Mutating a helical minibinder against a COQ10 START domain protein

A loop phenylalanine, flanked by other phenylalanines on the adjoining strands, stood out at this site on the coenzyme Q-binding protein COQ10 START domain-containing protein from Prochlorococcaceae. All structures here were computer models, and every effect on binding was predicted from them rather than measured.

Target sequence: MSQLDFNERTIEQTMEVLPGGTRRLAAQLRTRTNFDALWNVLTNYDHLSEFIPNLASSKLVFRDENRIHLRQVGSQEFFGFTFSAEVLLELIENKADGILKFSLLEGDFRRFEGSWAIKQSASGQGSSIIYELIVQGCFGMPVSLIEDRLRIDLTNNLLAVEKASFEMLAKSN

Starting minibinder, 81 residues: SDEDKIDKIYKLLNPKEQVLLFKISNVFYLIYKIGKIIIKNKGGELSEDDKKEIEKYMDMIKQLYEEMLRDHPEKMAEILQ

A model of the two together, with the target as the first chain:
């Protein structure tokens, strides 16, 4: 039991079904990379599509101190067919607490809001990446049709952020 | 709600039926995206980028329709009556 936990990467994931075709998703990845690397990867908005799976584009369109507007297009394949959705998000950076909150200004969802959080481990040996999302689909795309892919993407996105942070640290030396 | 009912129905469908429902849903979604482009231009002249985007969505709709007819001919005959 404890030996497997010691040697394996753990991604804890939950999904809650809410009324109106809404889903609440959360995932946590424990990692050995550091806070600053993770924060710099997550806030490098124009370059997120270079490593986040199924993110076709990510463009910073407005910044006022810690308030950002970010336009993103997600694109993924279902049954040999490419599905895409566009969002304009407002993000609020709170680096002191390691929190990046986001909410929907407009786009191809009725709800799309949540947060990224980076927490230093109590031992000081690594960090946790926590992602939370509340999502509700628009006309023509009930979330139930895409929920399994959303859960897979959640895991893959956390792993991609971690990998990018290690790559960033490697280039710094 | 209607979305809660769709959620329940989807879970009861076999995999082949789930694919058909997904493709039907995407036809409506693509029409919705075309509509947003037209409304954004307020009846004005479409840019070349907007024209290309609409053509892409129309091609995707055509492909979805052809796949649904090929893969689900009897169910599509019922739907199109």
């Amino acid at each position: 039991m404890s030996q497997l936990d010691f040697n394996e990467r753990t991604i804890e994931q939950t999904m809650e079904v809410l009324p109106g075709g809404t889903r609440r998703l959360a995932a946590q990845l424990r990692t050995r990379t550091n806070f600053d690397a993770l924060w710099n990867v997550l806030t490098n908005y124009d370059h997120l599509s270079e490593f986040i799976p199924n993110l076709a584009s990510s463009k910073l369109v407005f910044r006022d101190e810690n308030r950002i507007h970010l336009r993103q297009v997600g694109s993924q394949e279902f049954f040999g067919f490419t599905f895409s959705a566009e969002v304009l998000l407002e993000l609020i950076e709170n680096k002191a607490d390691g929190i990046l909150k986001f909410s929907l200004l407009e786009g191809d969802f009725r709800r799309f809001e949540g947060s990224w959080a980076i927490k230093q481990s109590a031992s000081g040996q690594g960090s946790s990446i926590i992602y939370e999302l509340i999502v509700q689909g628009c006309f023509g795309m009930p979330v139930s049709l895409i929920e399994d892919r959303l859960r897979i993407d959640l895991t893959n996105n956390l792993l991609a952020v971690e990998k990018a942070s290690f790559e960033m640290l490697a280039k710094s030396n | 709600s209607d979305e809660d009912k769709i959620d329940k129905i989807y879970k009861l469908l076999n995999p082949k039926e789930q694919v058909l429902l997904f493709k039907i849903s995407n036809v409506f979604y693509l029409i919705y995206k075309i509509g947003k482009i037209i409304i954004k231009n307020k009846g004005g002249e479409l840019s070349e980028d907007d024209k290309k985007e609409i053509e892409k969505y129309m091609d995707m709709i055509k492909q979805l329709y052809e796949e649904m007819l090929r893969d689900h001919p009897e169910k599509m005959a019922e739907i199109l009556q």

That loop residue was the target's F79, and its aromatic neighbors were F78, F81 and F83. The binder laid helix 2 across this patch and along the target's C138 to P142 loop, reaching as far as D108. Helix 1 met the target around G20, R23 and S144, while helix 3 touched F81. Each variant was built on and compared with the best design so far, which I call the reference.

F22L, in binder helix 2, gave a large predicted gain. The phenylalanine had rested against the target's F78, F79 and L145, and the leucine kept only F78 and F79. Nearby, binder K23 picked up F79, binder N26 and L30 switched from F81 to F83, and binder Y29 stopped packing against D108. A smaller side chain may have let the helix settle better among the target's rings. This variant became the reference.

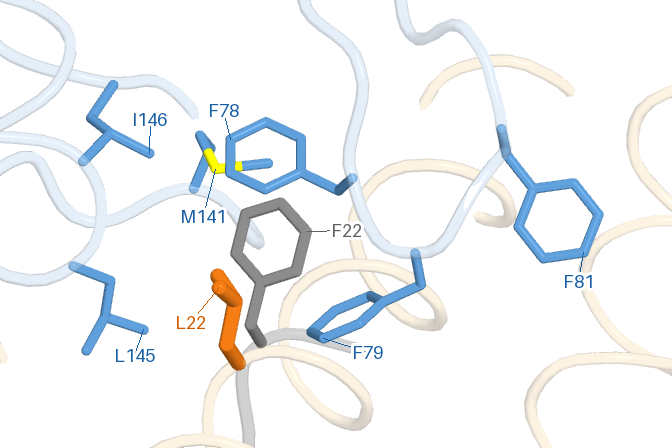
F22L, with the old side chain in gray, the new one in orange, and target residues including F78, F79 and L145 in blue. In every panel, a dashed line is a polar contact in that particular model; the description keeps to bonds found in a majority of the models.

With E67M, in helix 3, the modelled interaction got stronger. The glutamate had only grazed the target's F79 and F81, whereas the methionine lay against F81. A flexible nonpolar chain probably suited those rings better than a carboxylate, which is costly to pull out of water. Binder D7 lost its packing with target S144, but the balance was favorable and M67 was carried forward.

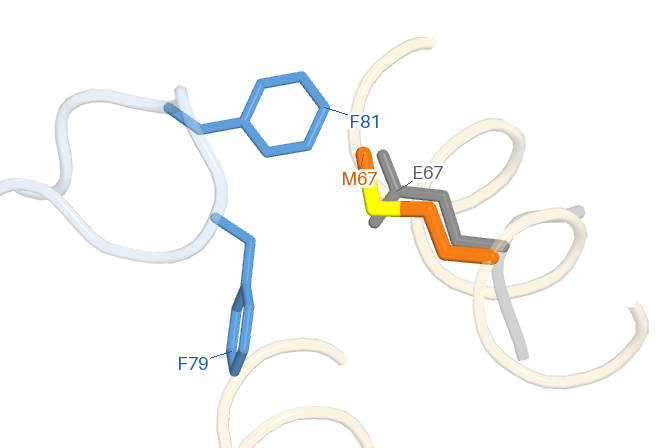
E67M beside the target's F79 and F81.

F28H, in helix 2, made no appreciable difference to the prediction. The phenylalanine had leaned on target F139, while the histidine merely brushed G140. Elsewhere, binder L22 reached target L145 and binder N26 reached F78. Either those additions offset the loss or the F139 contact had been worth little. The reference kept F28.

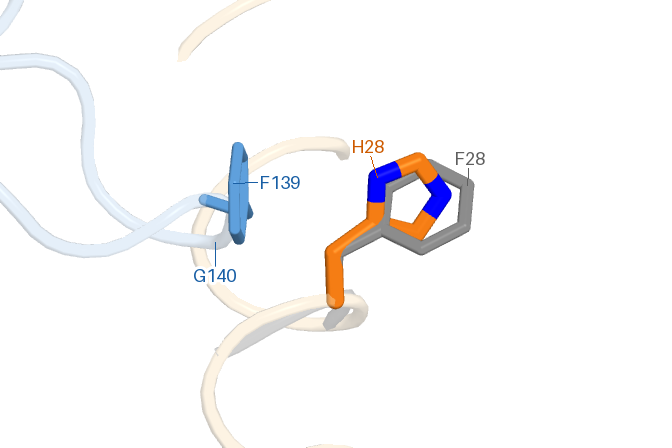
F28H with target residues F139 and G140.

Y29M, in the middle of helix 2, brought a large predicted loss. Like the tyrosine, the methionine touched the target's C138 and M141, but it gave up the hydrogen bond to the S84 backbone. Binder Y32 also lost its hydrogen bond and packing with target D108, and binder L21 came off L145. New contacts from the binder's Y10, L22 and N26 did not compensate. The missing ring or the missing hydroxyl could have been responsible, and this variant alone could not separate them. Y29 stayed.

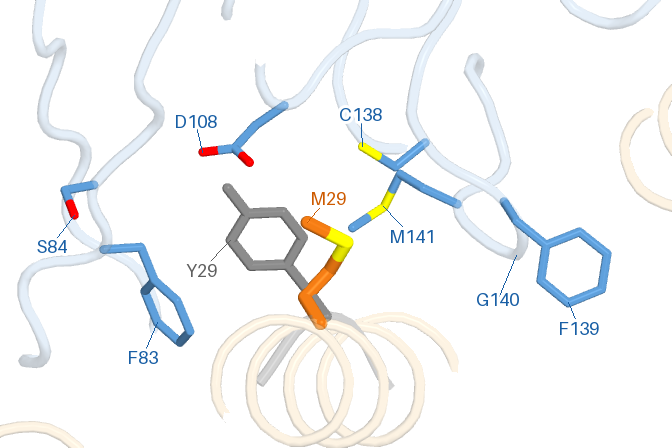
Y29M among target residues including S84, D108, C138 and M141.

N26L strengthened the modelled interaction. At this helix 2 position the asparagine had packed only against target F83, but the leucine gathered in F78, F79, F83 and M141. The two side chains are similar in size, so the likely benefit was chemical: a polar amide in greasy surroundings gave way to a hydrocarbon that bridged the aromatic patch and the methionine's loop. The reference now carried F22L+E67M+N26L.

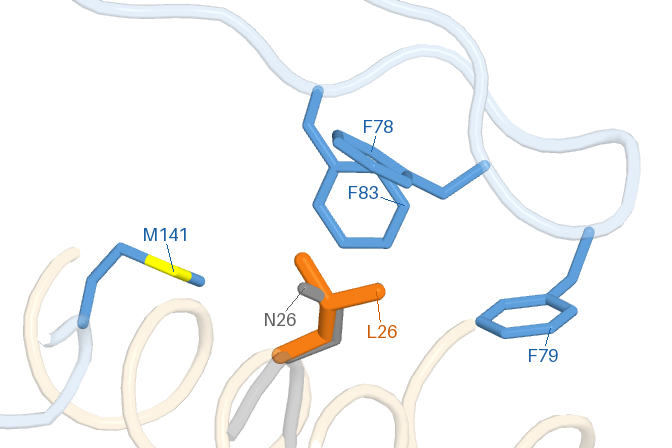
N26L with the target's F78, F79, F83 and M141.

L22V left predicted binding about where it was. The leucine had contacted target F78 and F79, and the valine kept F79 while trading F78 for L145. Taken with the original phenylalanine, this suggested that position 22 preferred a modest aliphatic group to a bulky ring, without much regard for its exact shape. Leucine was retained.

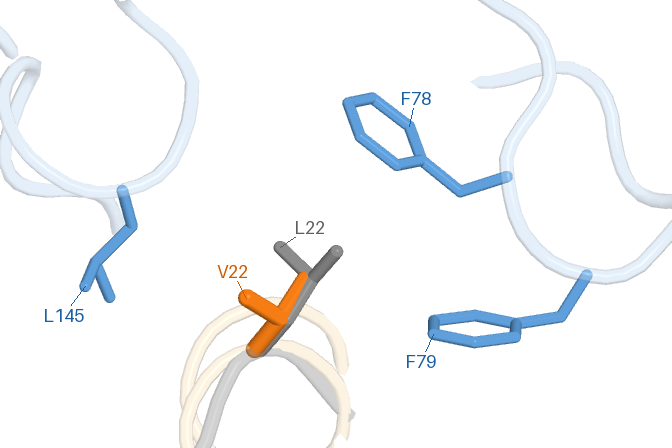
L22V next to target residues F78, F79 and L145.

For S25T, also in helix 2, the prediction was essentially unchanged. The serine had touched target M141, and the threonine, with its extra methyl group, touched L145 as well. The added contact was apparently too minor to matter, or was offset by threonine's poorer fit to a helix. The mutation was not kept.

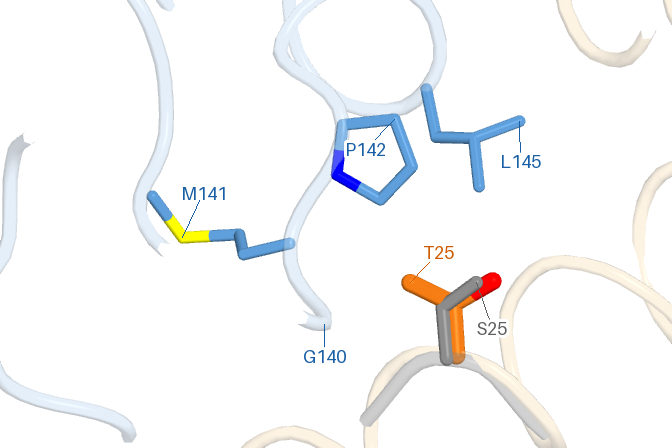
S25T near the target's G140, M141, P142 and L145.

V19I came out level with the reference in predicted binding. From the early part of helix 2, both valine and isoleucine sat against target F79. The longer side chain found no new partner, so valine seemed to cover the available surface already, and it remained in place.

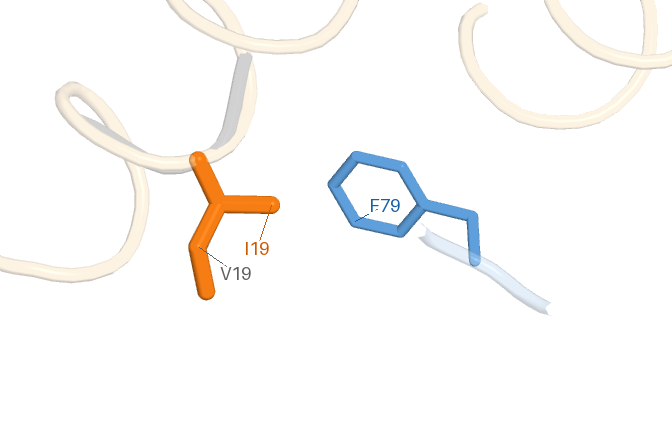
V19I alongside target F79.

In helix 1, I6V produced neither a predicted gain nor a loss. The isoleucine had only skimmed the target's P142 and S144, and the shorter valine made firmer contact with P142. That small adjustment, well away from the phenylalanine patch, appeared to count for little. The reference kept I6.

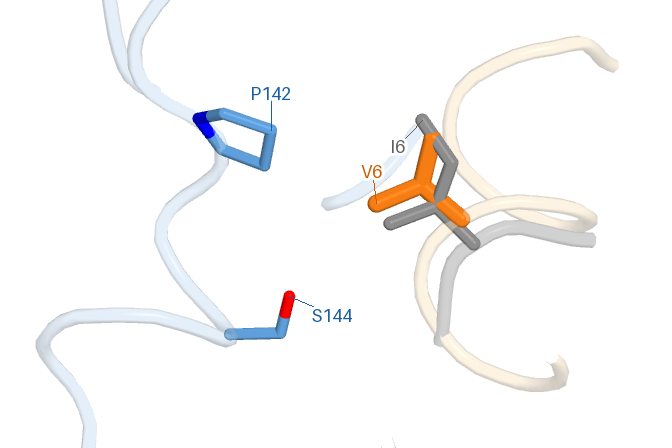
I6V with the target's P142 and S144.

After Y29F, the modelled interaction held steady. The phenylalanine preserved the packing against target C138 and M141 but, lacking a hydroxyl, could not hydrogen bond to the S84 backbone. This helped interpret Y29M: both mutations removed that bond, yet only the one that also removed the ring was penalized. The aromatic ring therefore looked like the important part. With no improvement on offer, tyrosine stayed.

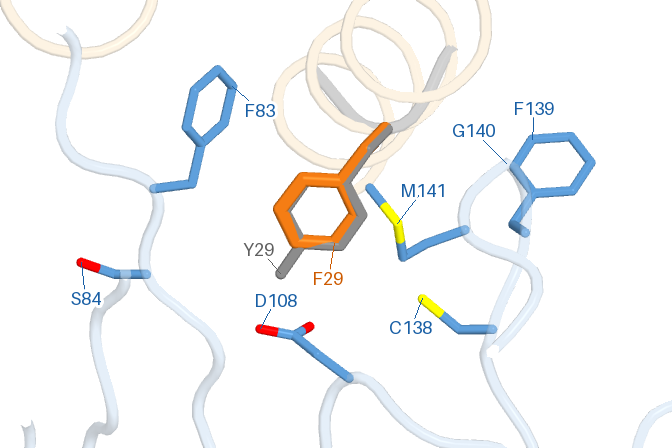
Y29F and nearby target residues, including S84, C138 and M141.

L30R, in helix 2, made the modelled interaction much weaker. The arginine still lay against target F83, as the leucine had, and even added a hydrogen bond to the T82 backbone. However, binder K33 lost its bond to the target's S84 backbone, and in helix 3, M60 came off F83 and L64 came off F79. A long, charged side chain beside the aromatic patch probably disturbed its neighbors and cost more to desolvate than the new bond repaid. The variant was dropped.

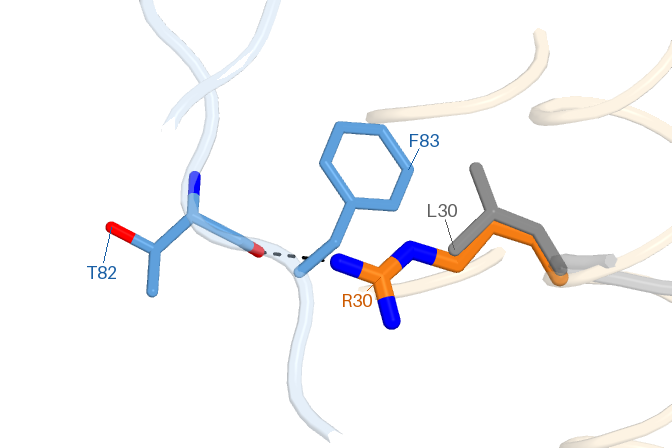
L30R beside target residues T82 and F83.

Y32H was neutral in the prediction. Sitting late in helix 2, the histidine kept the tyrosine's hydrogen bond to target D108 and its contact with C138, though it no longer packed against D108. The binder's Y29 and K33 took up packing there, and its K36 bonded to the backbone of target G107. A smaller ring able to donate a hydrogen bond seemed an adequate substitute, but Y32 remained in the reference.

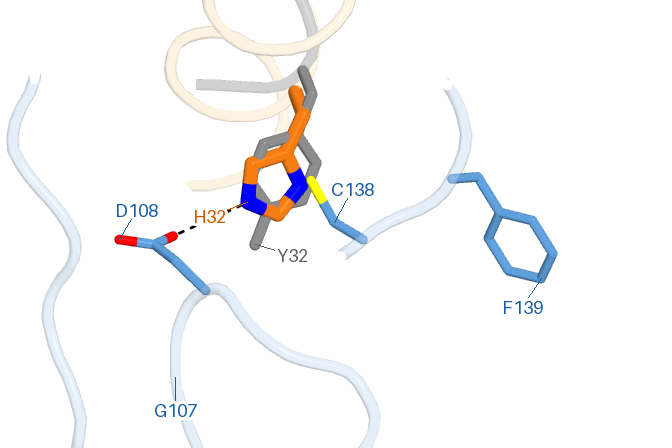
Y32H with the target's G107, D108, C138 and F139.

E3N, near the start of helix 1, had no clear effect on predicted binding. The glutamate had formed a salt bridge with target R110 and rested on G20. The asparagine stayed on G20 and replaced the salt bridge with a hydrogen bond to that glycine's backbone. This looked like an even trade of polar interactions, and E3 was kept.

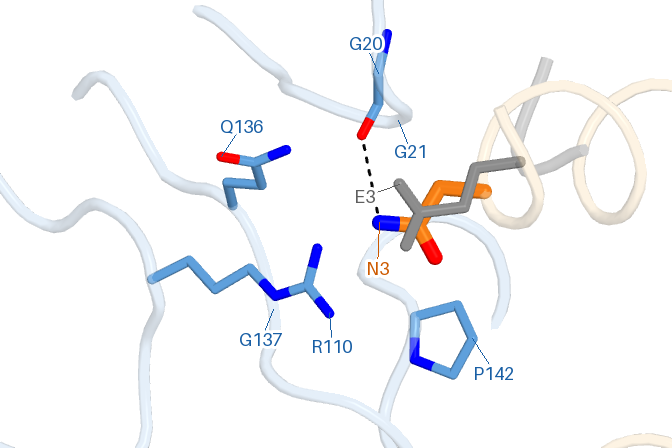
E3N among target residues including G20, G21 and R110.

Y29G caused a large predicted loss. The tyrosine's packing against target C138 and M141 and its hydrogen bond to the S84 backbone all vanished, leaving the glycine in only faint contact with target G140. Binder Y32 again lost its hold on target D108, as with Y29M, and this time came off C138 too. That supported the idea that a ring at position 29 both filled space and helped seat its neighbor. Glycine may also have loosened helix 2. The reference kept its tyrosine.

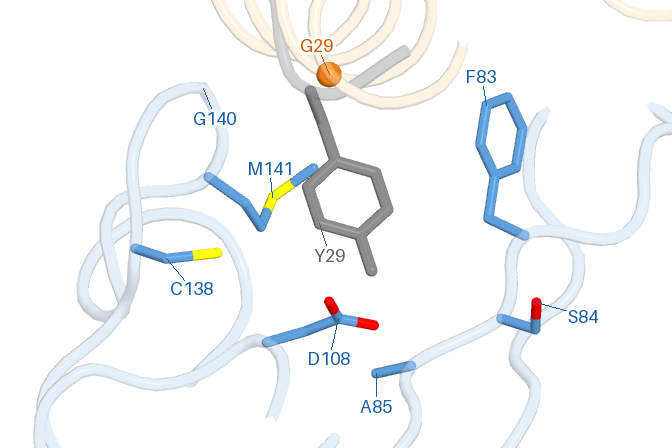
Y29G with target residues including S84, D108, C138, G140 and M141.

With D7T, in helix 1, the modelled interaction was about as strong as before. The threonine maintained the aspartate's hydrogen bond to target S144 and added packing there, but the salt bridge to R23 disappeared. Ion pairs often contribute little net energy when water competes for them, which may have applied here. The mutation was not carried forward.

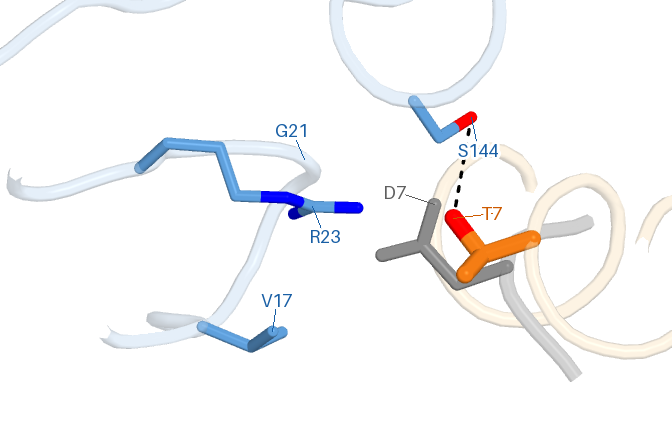
D7T near the target's V17, G21, R23 and S144.

E17D did not move the prediction appreciably. Neither glutamate nor aspartate made a lasting contact with the target from this helix 2 position, and the charge was the same, so there was little reason to expect a change. The reference stood.

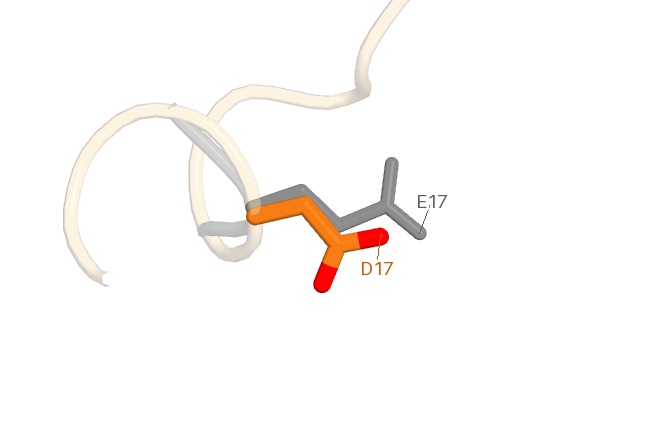
E17D, with no target residue near enough to be drawn.

The best design overall was F22L+N26L+E67M, with a large predicted gain over the starting binder and a confidently modelled interface.

Final sequence: SDEDKIDKIYKLLNPKEQVLLLKISLVFYLIYKIGKIIIKNKGGELSEDDKKEIEKYMDMIKQLYEMMLRDHPEKMAEILQ

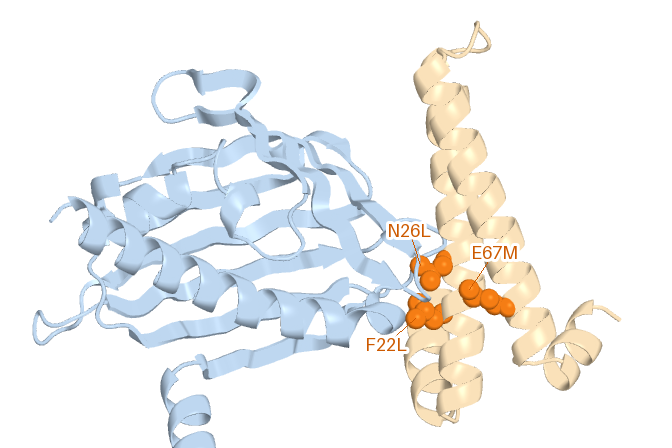
The whole final complex, with the target in pale blue, the binder in pale orange and the side chains of F22L+N26L+E67M as orange spheres.

Above all, the predictions favored aliphatic side chains against the target's F78, F79, F81 and F83. On the binder, that meant leucine or valine at 22, leucine at 26 and 30, and methionine at 67, with V19, M60 and L64 covering more of the same patch. They also favored an aromatic ring, tyrosine or phenylalanine, at binder position 29 against target C138 and M141. Target D108 accepted either tyrosine or histidine as a hydrogen bond partner at binder position 32 and paired with the binder's K33 and K36. Helix 1 was forgiving, since either salt bridge could be exchanged for other contacts at little predicted cost. The things to avoid in the binder, by these models, were a bulky ring at 22, a polar or charged group facing the phenylalanines from 26, 30 or 67, and loss of the ring at 29.